Q: The target is the cell division protein FtsQ from Bacteroidota, possibly a single domain: MIAFIQHDKFWKAQVAQLDMNSRGEITILPQVTGQLVEFGSAVDFENKFRKLMIFYKEILPTRGWTRYKRINLEYDGQIIAE
The starting antibody Fv, numbered sequentially along each chain: VH: QVQLQESGPGLVAPSQSLSITCTVSGFSLTNYAVNWVRQPPGKGLEWLGMILHDDKTSYNSALKSRLSISKDNSKSQVFLKMNSLHTDDTARYYCARVRNSALDYWGQGTTVTVSS VL: DIVLTQSPASLSASVGETVTITCRASGNEPGFNAWYQQKQGKSPQLLVYYADSLADGVPSRFSGSGSGTQYSLKINSLQPDDFGSYYCQHIVDSLYTFGGGTKLEIK

In silico complex, binder last:
């Protein structure tokens, strides 16, 4: 996961902070937004980053960059944003 | 290994209520959302609603006043209830699992006929 | 409320041809895109998620493309087993919308 971030130009620029708790749950603080990204575990991280990329590239420019405070990628299904 | 199976009443009279049960296996309802979708004979797919891992629900706005989705995680069952049935509610009813913002596994569906 | 316009509504093509089906969401409401195949008398099956990712077991002659509000499904080198109905789907804010479907008939 960390190597993936460091070798991706977009994610290297966007991941300002990455925290992991004692249960292996990851939280990401993006550079460009004040959003808290609740990533969950590193399992299936490439698909989670693809989902987040679609959200940033396709959805947020239209719906507003400040519309959501938290984005949850932990649960399979869909992005849960508030 | 992932399976979903719908069970419903088959024939229902107009103005009555419809109840359908989706029984799932191979995954936990605490980790995955489940959608309900219907298909009238010879017609396209219509989304009805969804229940998330944490019991939050979302519904098709045109049907929301008549729909209720609930689940029992310990029984691996999701429930669809629709009130005030019309003959236009005659359809095959599916449940489907959500993964990667898509419906990756579907039940075989159960046909419900609303006949006056 | 999003209307998902799928084109064409029906299509006849010969084995070996390439076909393209298109899907457009109403308004400026971008979201996630998926494509499904439904053979006569069967449940739908996922073909494409995230606009261009193939589901497991889907042949590489299928491909998805597009972004924002406009998406396409392309089937190269059409096979007899490919006839049936195809549906696009648009997902945003826990709301799912299906296109009207495309019936693909093999000549």
């Amino acid at each position: 996961m960390i190597a993936f971030i460091q070798h991706d130009k977009f994610w290297k620029a966007q991941v300002a902070q990455l925290d992991m708790n004692s249960r292996g749950e990851i939280t990401i603080l993006p550079q460009v937004t004040g959003q808290l990204v609740e990533f969950g575990s590193a399992v299936d991280f490439e698909n989670k980053f693809r989902k987040l990329m679609i959200f940033y590239k396709e959805i947020l420019p239209t719906r507003g960059w400040t519309r959501y405070k938290r984005i949850n990628l932990e649960y399979d299904g869909q992005i849960i944003a508030e | 290994q992932v399976q979903l199976q719908e069970s419903g009443p088959g024939l229902v009279a107009p103005s009555q209520s419809l109840s359908i049960t989706c029984t799932v296996s191979g995954f936990s309802l605490t980790n995955y959302a489940v959608n309900w979708v219907r298909q009238p004979p010879g017609k396209g797919l219509e989304w009805l609603g969804m229940i998330l891992h944490d019991d939050k629900t979302s519904y098709n706005s045109a049907l929301k006043s008549r729909l209720s989705i609930s689940k029992d995680n310990s029984k691996s069952q999701v429930f669809l209830k629709m009130n005030s049935l019309h003959t236009d509610d005659t359809a095959r009813y599916y449940c489907a699992r959500v993964r990667n913002s898509a419906l990756d596994y579907w039940g075989q569906g159960t046909t419900v006929t609303v006949s006056s | 409320d999003i209307v998902l316009t799928q084109s064409p509504a029906s299509l006849s093509a010969s084995v070996g041809e390439t076909v393209t089906i298109t899907c457009r969401a109403s308004g400026n409401e971008p979201g996630f895109n998926a494509w499904y195949q439904q053979k006569q008398g069967k449940s739908p099956q996922l073909l494409v998620y995230y606009a261009d990712s193939l589901a497991d077991g889907v042949p590489s002659r299928f491909s998805g493309s597009g972004s924002g509000t406009q998406y396409s499904l392309k089937i190269n080198s059409l096979q007899p087993d490919d006839f049936g109905s195809y549906y696009c789907q648009h997902i945003v804010d826990s709301l799912y919308t299906f296109g009207g479907g495309t019936k693909l008939e093999i000549k």

A: All structures and effects on binding here are computed predictions, not measurements.

Q: Does light-chain Y49→S represent an improvement in binding?

A: No, a predicted regression. This framework tyrosine only grazes target N47, yet with serine the complex cannot be modelled reliably. So small a contact does not explain the loss.

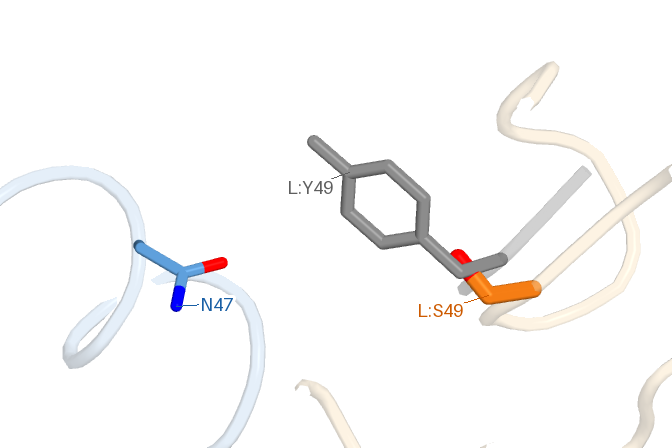
Light-chain Y49→S near target N47, with the old side chain gray, the new one orange and target residues blue. These views use one predicted model apiece and draw its polar contacts as dashes; the discussion ignores those that don't recur across predictions.

Q: How would you describe the impact of light-chain I91→Y + V92→L?

A: Positive, most likely, and both enter the working design. In CDR-L3, I91 has no stable target contact, whereas tyrosine hydrogen-bonds to the backbone of target I79. L92 keeps valine's contact with target R63 and also reaches I59. Heavy-chain N100 gains hydrogen bonds too. The added reach probably helps, but neither mutation can be credited alone.

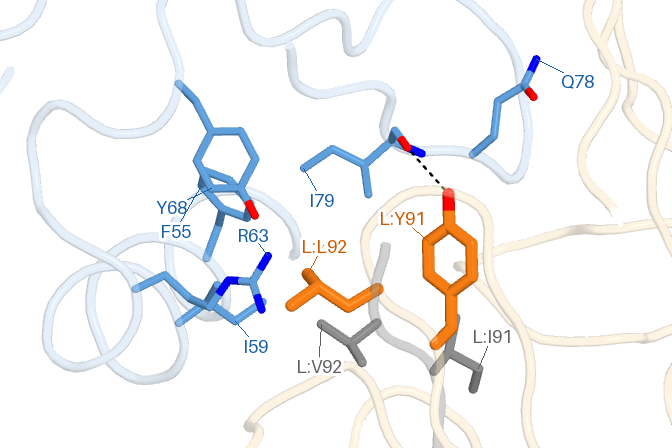
Light-chain I91→Y + V92→L with target I59, R63, Q78 and I79.

Q: Is heavy-chain V98→A predicted to bind more strongly?

A: Yes, it appears to bind far more strongly, and it is kept. In CDR-H3, valine touches target G77 and Q78, alanine only G77. Heavy-chain L52 now meets target I80, and heavy-chain R99 meets target D76, suggesting that less bulk lets the antibody settle against this loop.

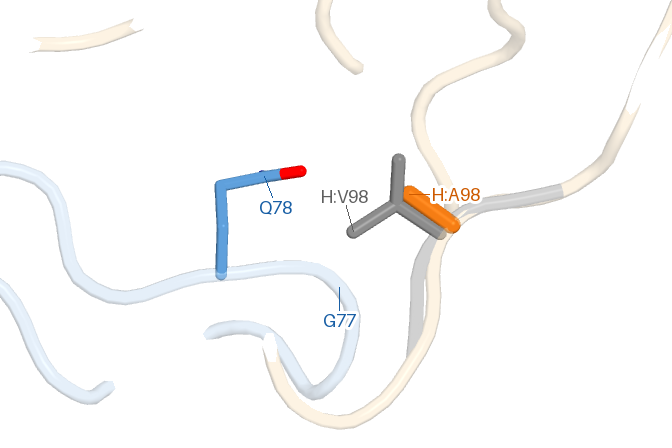
Heavy-chain V98→A beside target G77 and Q78.

Q: Is light-chain Y49→E an improvement?

A: No, a computed regression. Tyrosine now brushes target R50, but glutamate makes no lasting target contact despite its complementary charge. Light-chain F32 loses target F55, while other contacts appear. Since serine also fares worse, the ring may support the neighbouring loops.

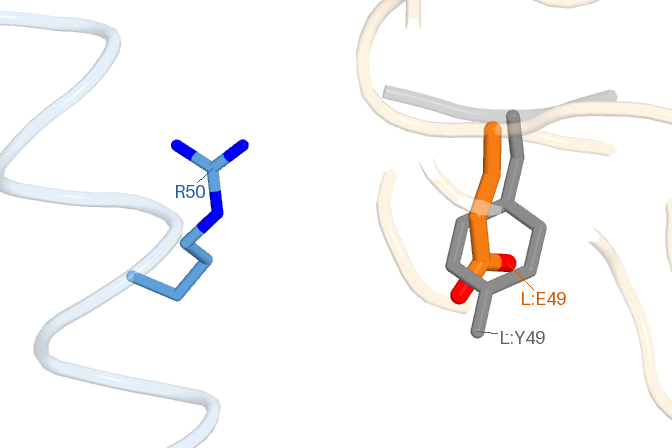
Light-chain Y49→E near target R50.

Q: What is the impact of heavy-chain N100→L?

A: Most likely strongly negative, so asparagine stays. In CDR-H3, N100 hydrogen-bonds to target N47 and pairs backbone to backbone with target D76 and G77. Leucine merely rests against N47. Its side chain cannot hydrogen-bond, and the backbone pairing disappears too, which probably accounts for the loss.

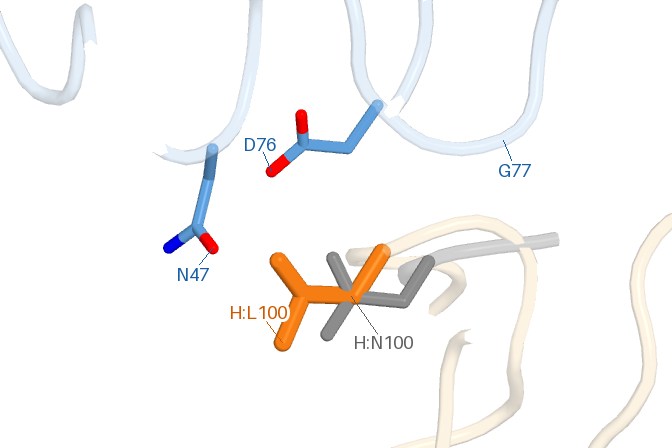
Heavy-chain N100→L with target N47, D76 and G77.

Q: Is light-chain S53→T predicted to bind more strongly?

A: No, it appears comparable, and serine stays. Either hydroxyl at this CDR-L2 position hydrogen-bonds to target R50, and the extra methyl seems to add nothing.

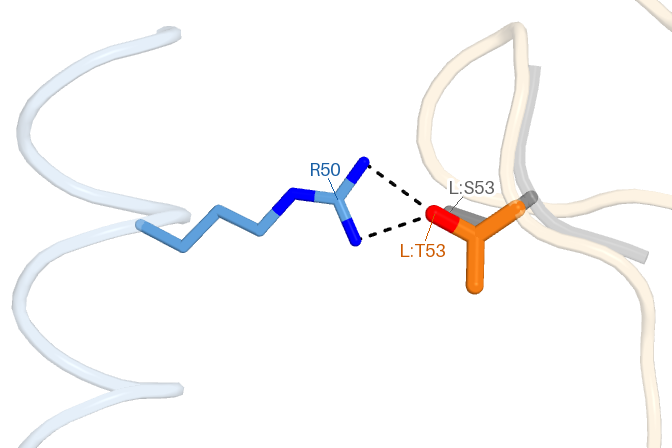
Light-chain S53→T beside target R50.

Q: Does heavy-chain Y32→F + N100→K improve binding?

A: No, a large regression is predicted. In CDR-H1, phenylalanine still lies against target D76 but lacks the hydroxyl that bonds to it. K100 keeps the backbone bond to target G77, while losing the hydrogen bonds to N47 and D76. Either mutation could be responsible, and neither is kept.

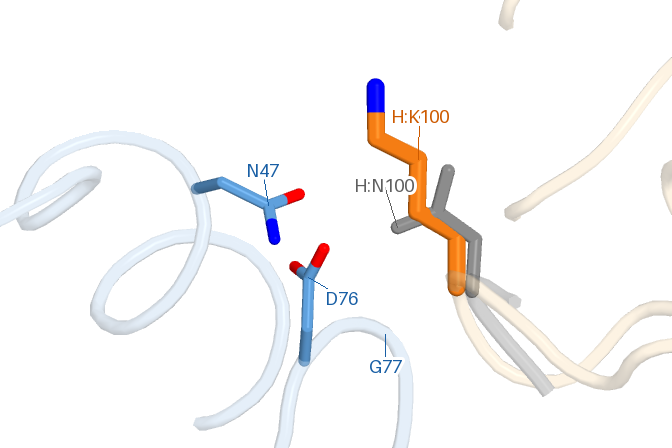
Heavy-chain N100→K with target N47, D76 and G77.

Q: How would you describe the impact of light-chain D93→S?

A: Very negative, most likely. This CDR-L3 aspartate forms salt bridges with target R63 and R67 and hydrogen-bonds to target Y68. Serine is short and neutral, unable to balance the arginines, and no dependable binding arrangement emerges.

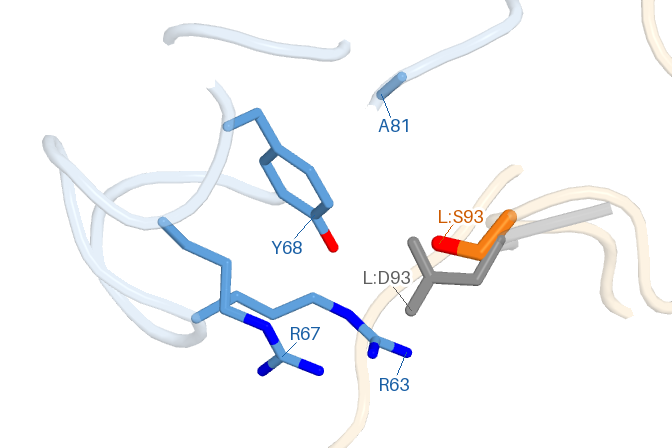
Light-chain D93→S near target R63, R67 and Y68.

Q: Is heavy-chain A98→S expected to bind more strongly?

A: No, it appears to bind more weakly. Serine touches target G77 as alanine does, but heavy-chain L52 loses target I80. With valine also worse, the site seems to suit a side chain that is both tiny and nonpolar.

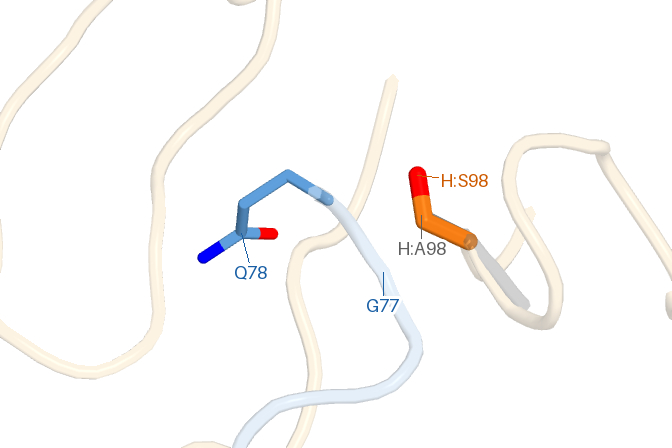
Heavy-chain A98→S beside target G77 and Q78.

Q: Would light-chain D93→V be an improvement?

A: No, a large predicted regression, with the antibody's placement uncertain. Valine can replace neither the salt bridges to target R63 and R67 nor the hydrogen bond to Y68. A hydrophobic group seems ill-suited to this charged patch.

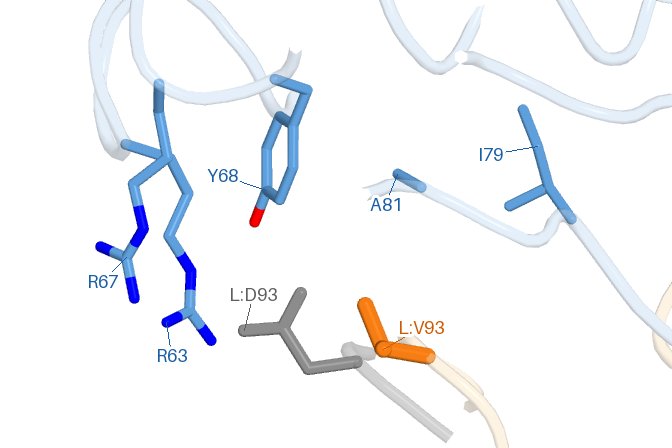
Light-chain D93→V near target R63, R67 and Y68.

Q: What impact does light-chain G31→A have?

A: Negligible, most likely. Both residues only skim target I59 from CDR-L1. The methyl seems tolerated without adding useful contact, so the working design keeps glycine.

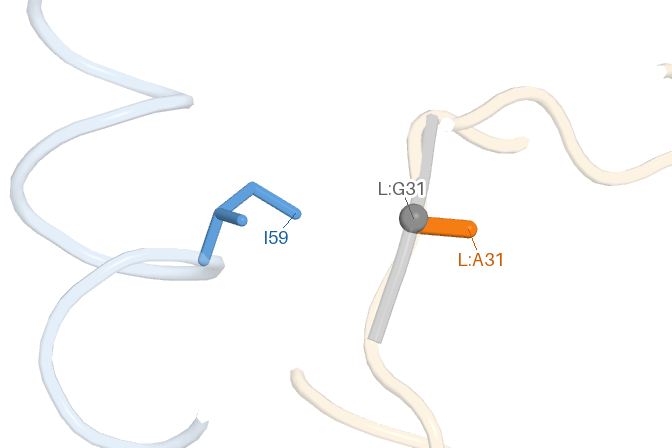
Light-chain G31→A near target I59.

Q: Is heavy-chain Y32→N + light-chain N28→Q predicted to bind more strongly?

A: No, it appears weaker, and both are dropped. Heavy-chain N32 loses the tyrosine's ring contact and hydrogen bond with target D76. Light-chain position 28, in CDR-L1, grazes target T62 either way. The tyrosine's loss is the likelier cause, though this trial cannot separate them.

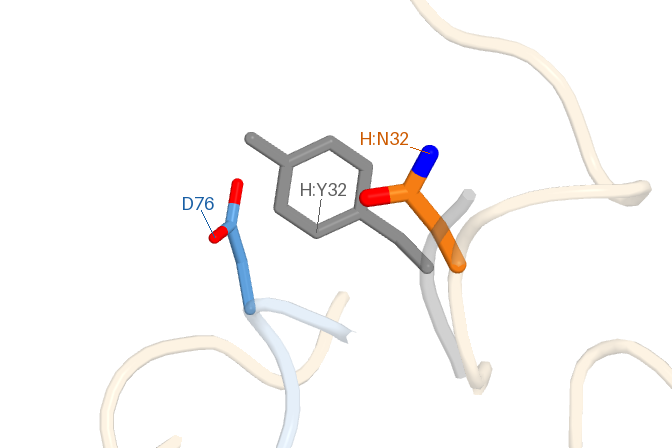
Heavy-chain Y32→N near target D76.

Q: Does light-chain D93→N represent an improvement?

A: No, a large computed regression, again without a trustworthy model of the complex. Asparagine has nearly aspartate's shape and can hydrogen-bond, but cannot form salt bridges with target R63 and R67. Together with serine and valine, it points to the negative charge as what matters.

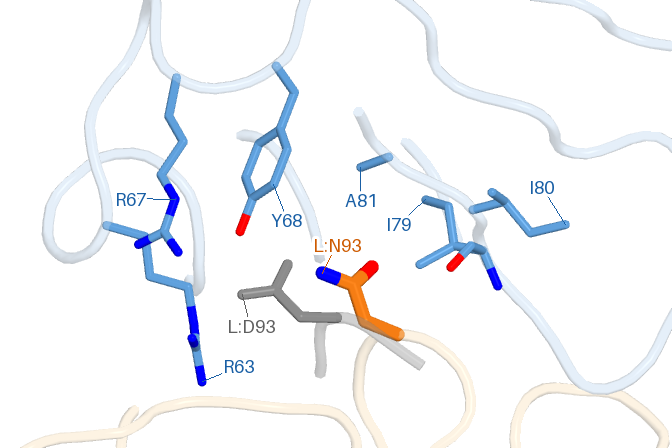
Light-chain D93→N near target R63, R67 and Y68.

Q: How would you describe the impact of heavy-chain S101→L?

A: Strongly negative, most likely. In CDR-H3, serine makes a backbone hydrogen bond with target G77. Leucine touches target K51, G77, Q78 and I79 but loses that bond. Heavy-chain N100 also loses its bond to G77, and heavy-chain Y32 its bond to target D76. Nonpolar bulk beside a lysine and backbone polar groups may unsettle this network.

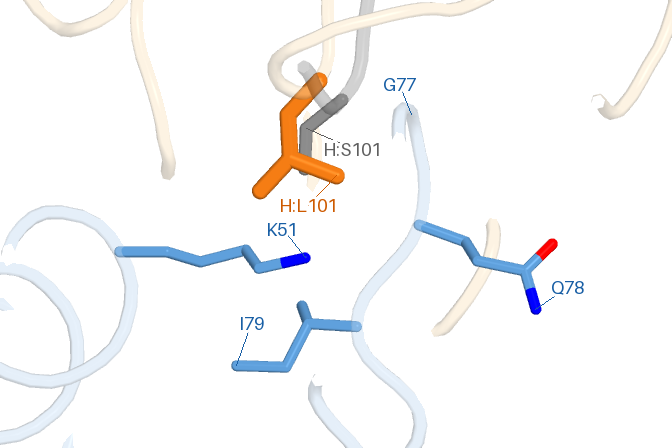
Heavy-chain S101→L among target K51, G77, Q78 and I79.

Q: Is light-chain Y91→W predicted to bind more strongly?

A: No, it appears to bind more weakly, so tyrosine stays. Tyrosine lies against target Q78 and bonds to the I79 backbone. Tryptophan spreads across target K51, G77, Q78 and I79 without that bond, and heavy-chain N100 loses its bond to target N47. Broader contact apparently cannot replace a well-placed hydroxyl.

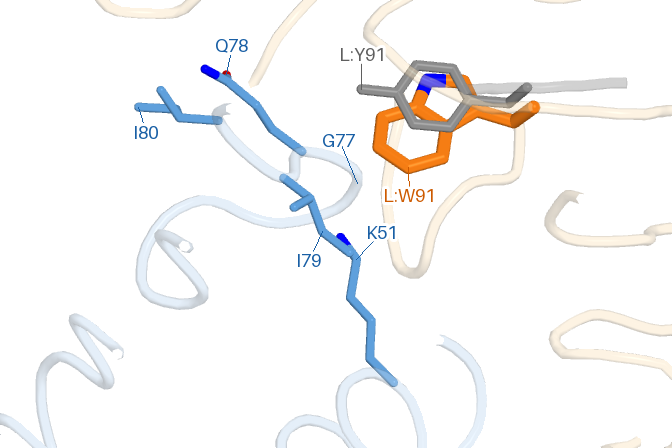
Light-chain Y91→W among target K51, G77, Q78 and I79.

Q: Is heavy-chain S101→E an improvement?

A: Yes, a large predicted improvement, and it joins the working design. Glutamate keeps serine's backbone bond to target G77, adds a salt bridge with K51 and a hydrogen bond to the I79 backbone, and lies against Q78. It reaches the same region as leucine, so the difference probably comes from satisfying the polar groups there.

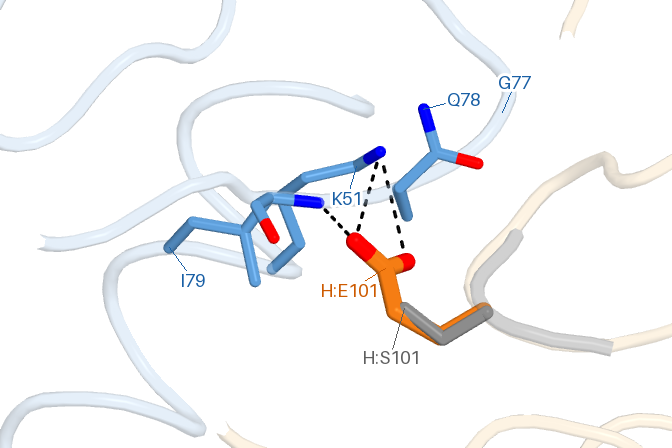
Heavy-chain S101→E among target K51, G77, Q78 and I79.

Q: Which design is best overall?

A: The one carrying heavy-chain V98→A + S101→E and light-chain I91→Y + V92→L. It is predicted to bind far better than the start, with a confidently modelled interface.

Its sequence is: VH: QVQLQESGPGLVAPSQSLSITCTVSGFSLTNYAVNWVRQPPGKGLEWLGMILHDDKTSYNSALKSRLSISKDNSKSQVFLKMNSLHTDDTARYYCARARNEALDYWGQGTTVTVSS VL: DIVLTQSPASLSASVGETVTITCRASGNEPGFNAWYQQKQGKSPQLLVYYADSLADGVPSRFSGSGSGTQYSLKINSLQPDDFGSYYCQHYLDSLYTFGGGTKLEIK

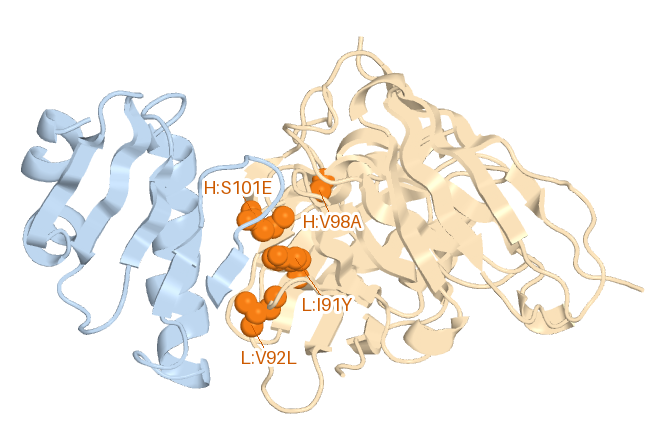
The final complex, with the target pale blue, the binder pale orange and side chains that differ from the start as orange spheres.

Q: What does this target want from a binder?

A: The predictions favor acidic side chains facing its basic residues: light-chain D93 at target R63, and heavy-chain E101 at target K51. Light-chain E29 and D52 also pair with target R63 and R50, though no trial tests them.

Along the target's D76–I79 loop, they favor precise hydrogen bonds from heavy-chain Y32, N100 and E101 and light-chain Y91, with a small alanine at heavy-chain 98. Light-chain F32 and L92 supply hydrophobic contact around target I59, with F32 also covering I54 and F55.

They disfavor neutral residues at light-chain 93, leucine at heavy-chain 100 or 101, valine or serine at heavy-chain 98, tryptophan at light-chain 91, and replacing light-chain Y49 with serine or glutamate. Touching more of the target is not enough when hydrogen bonds are lost in exchange.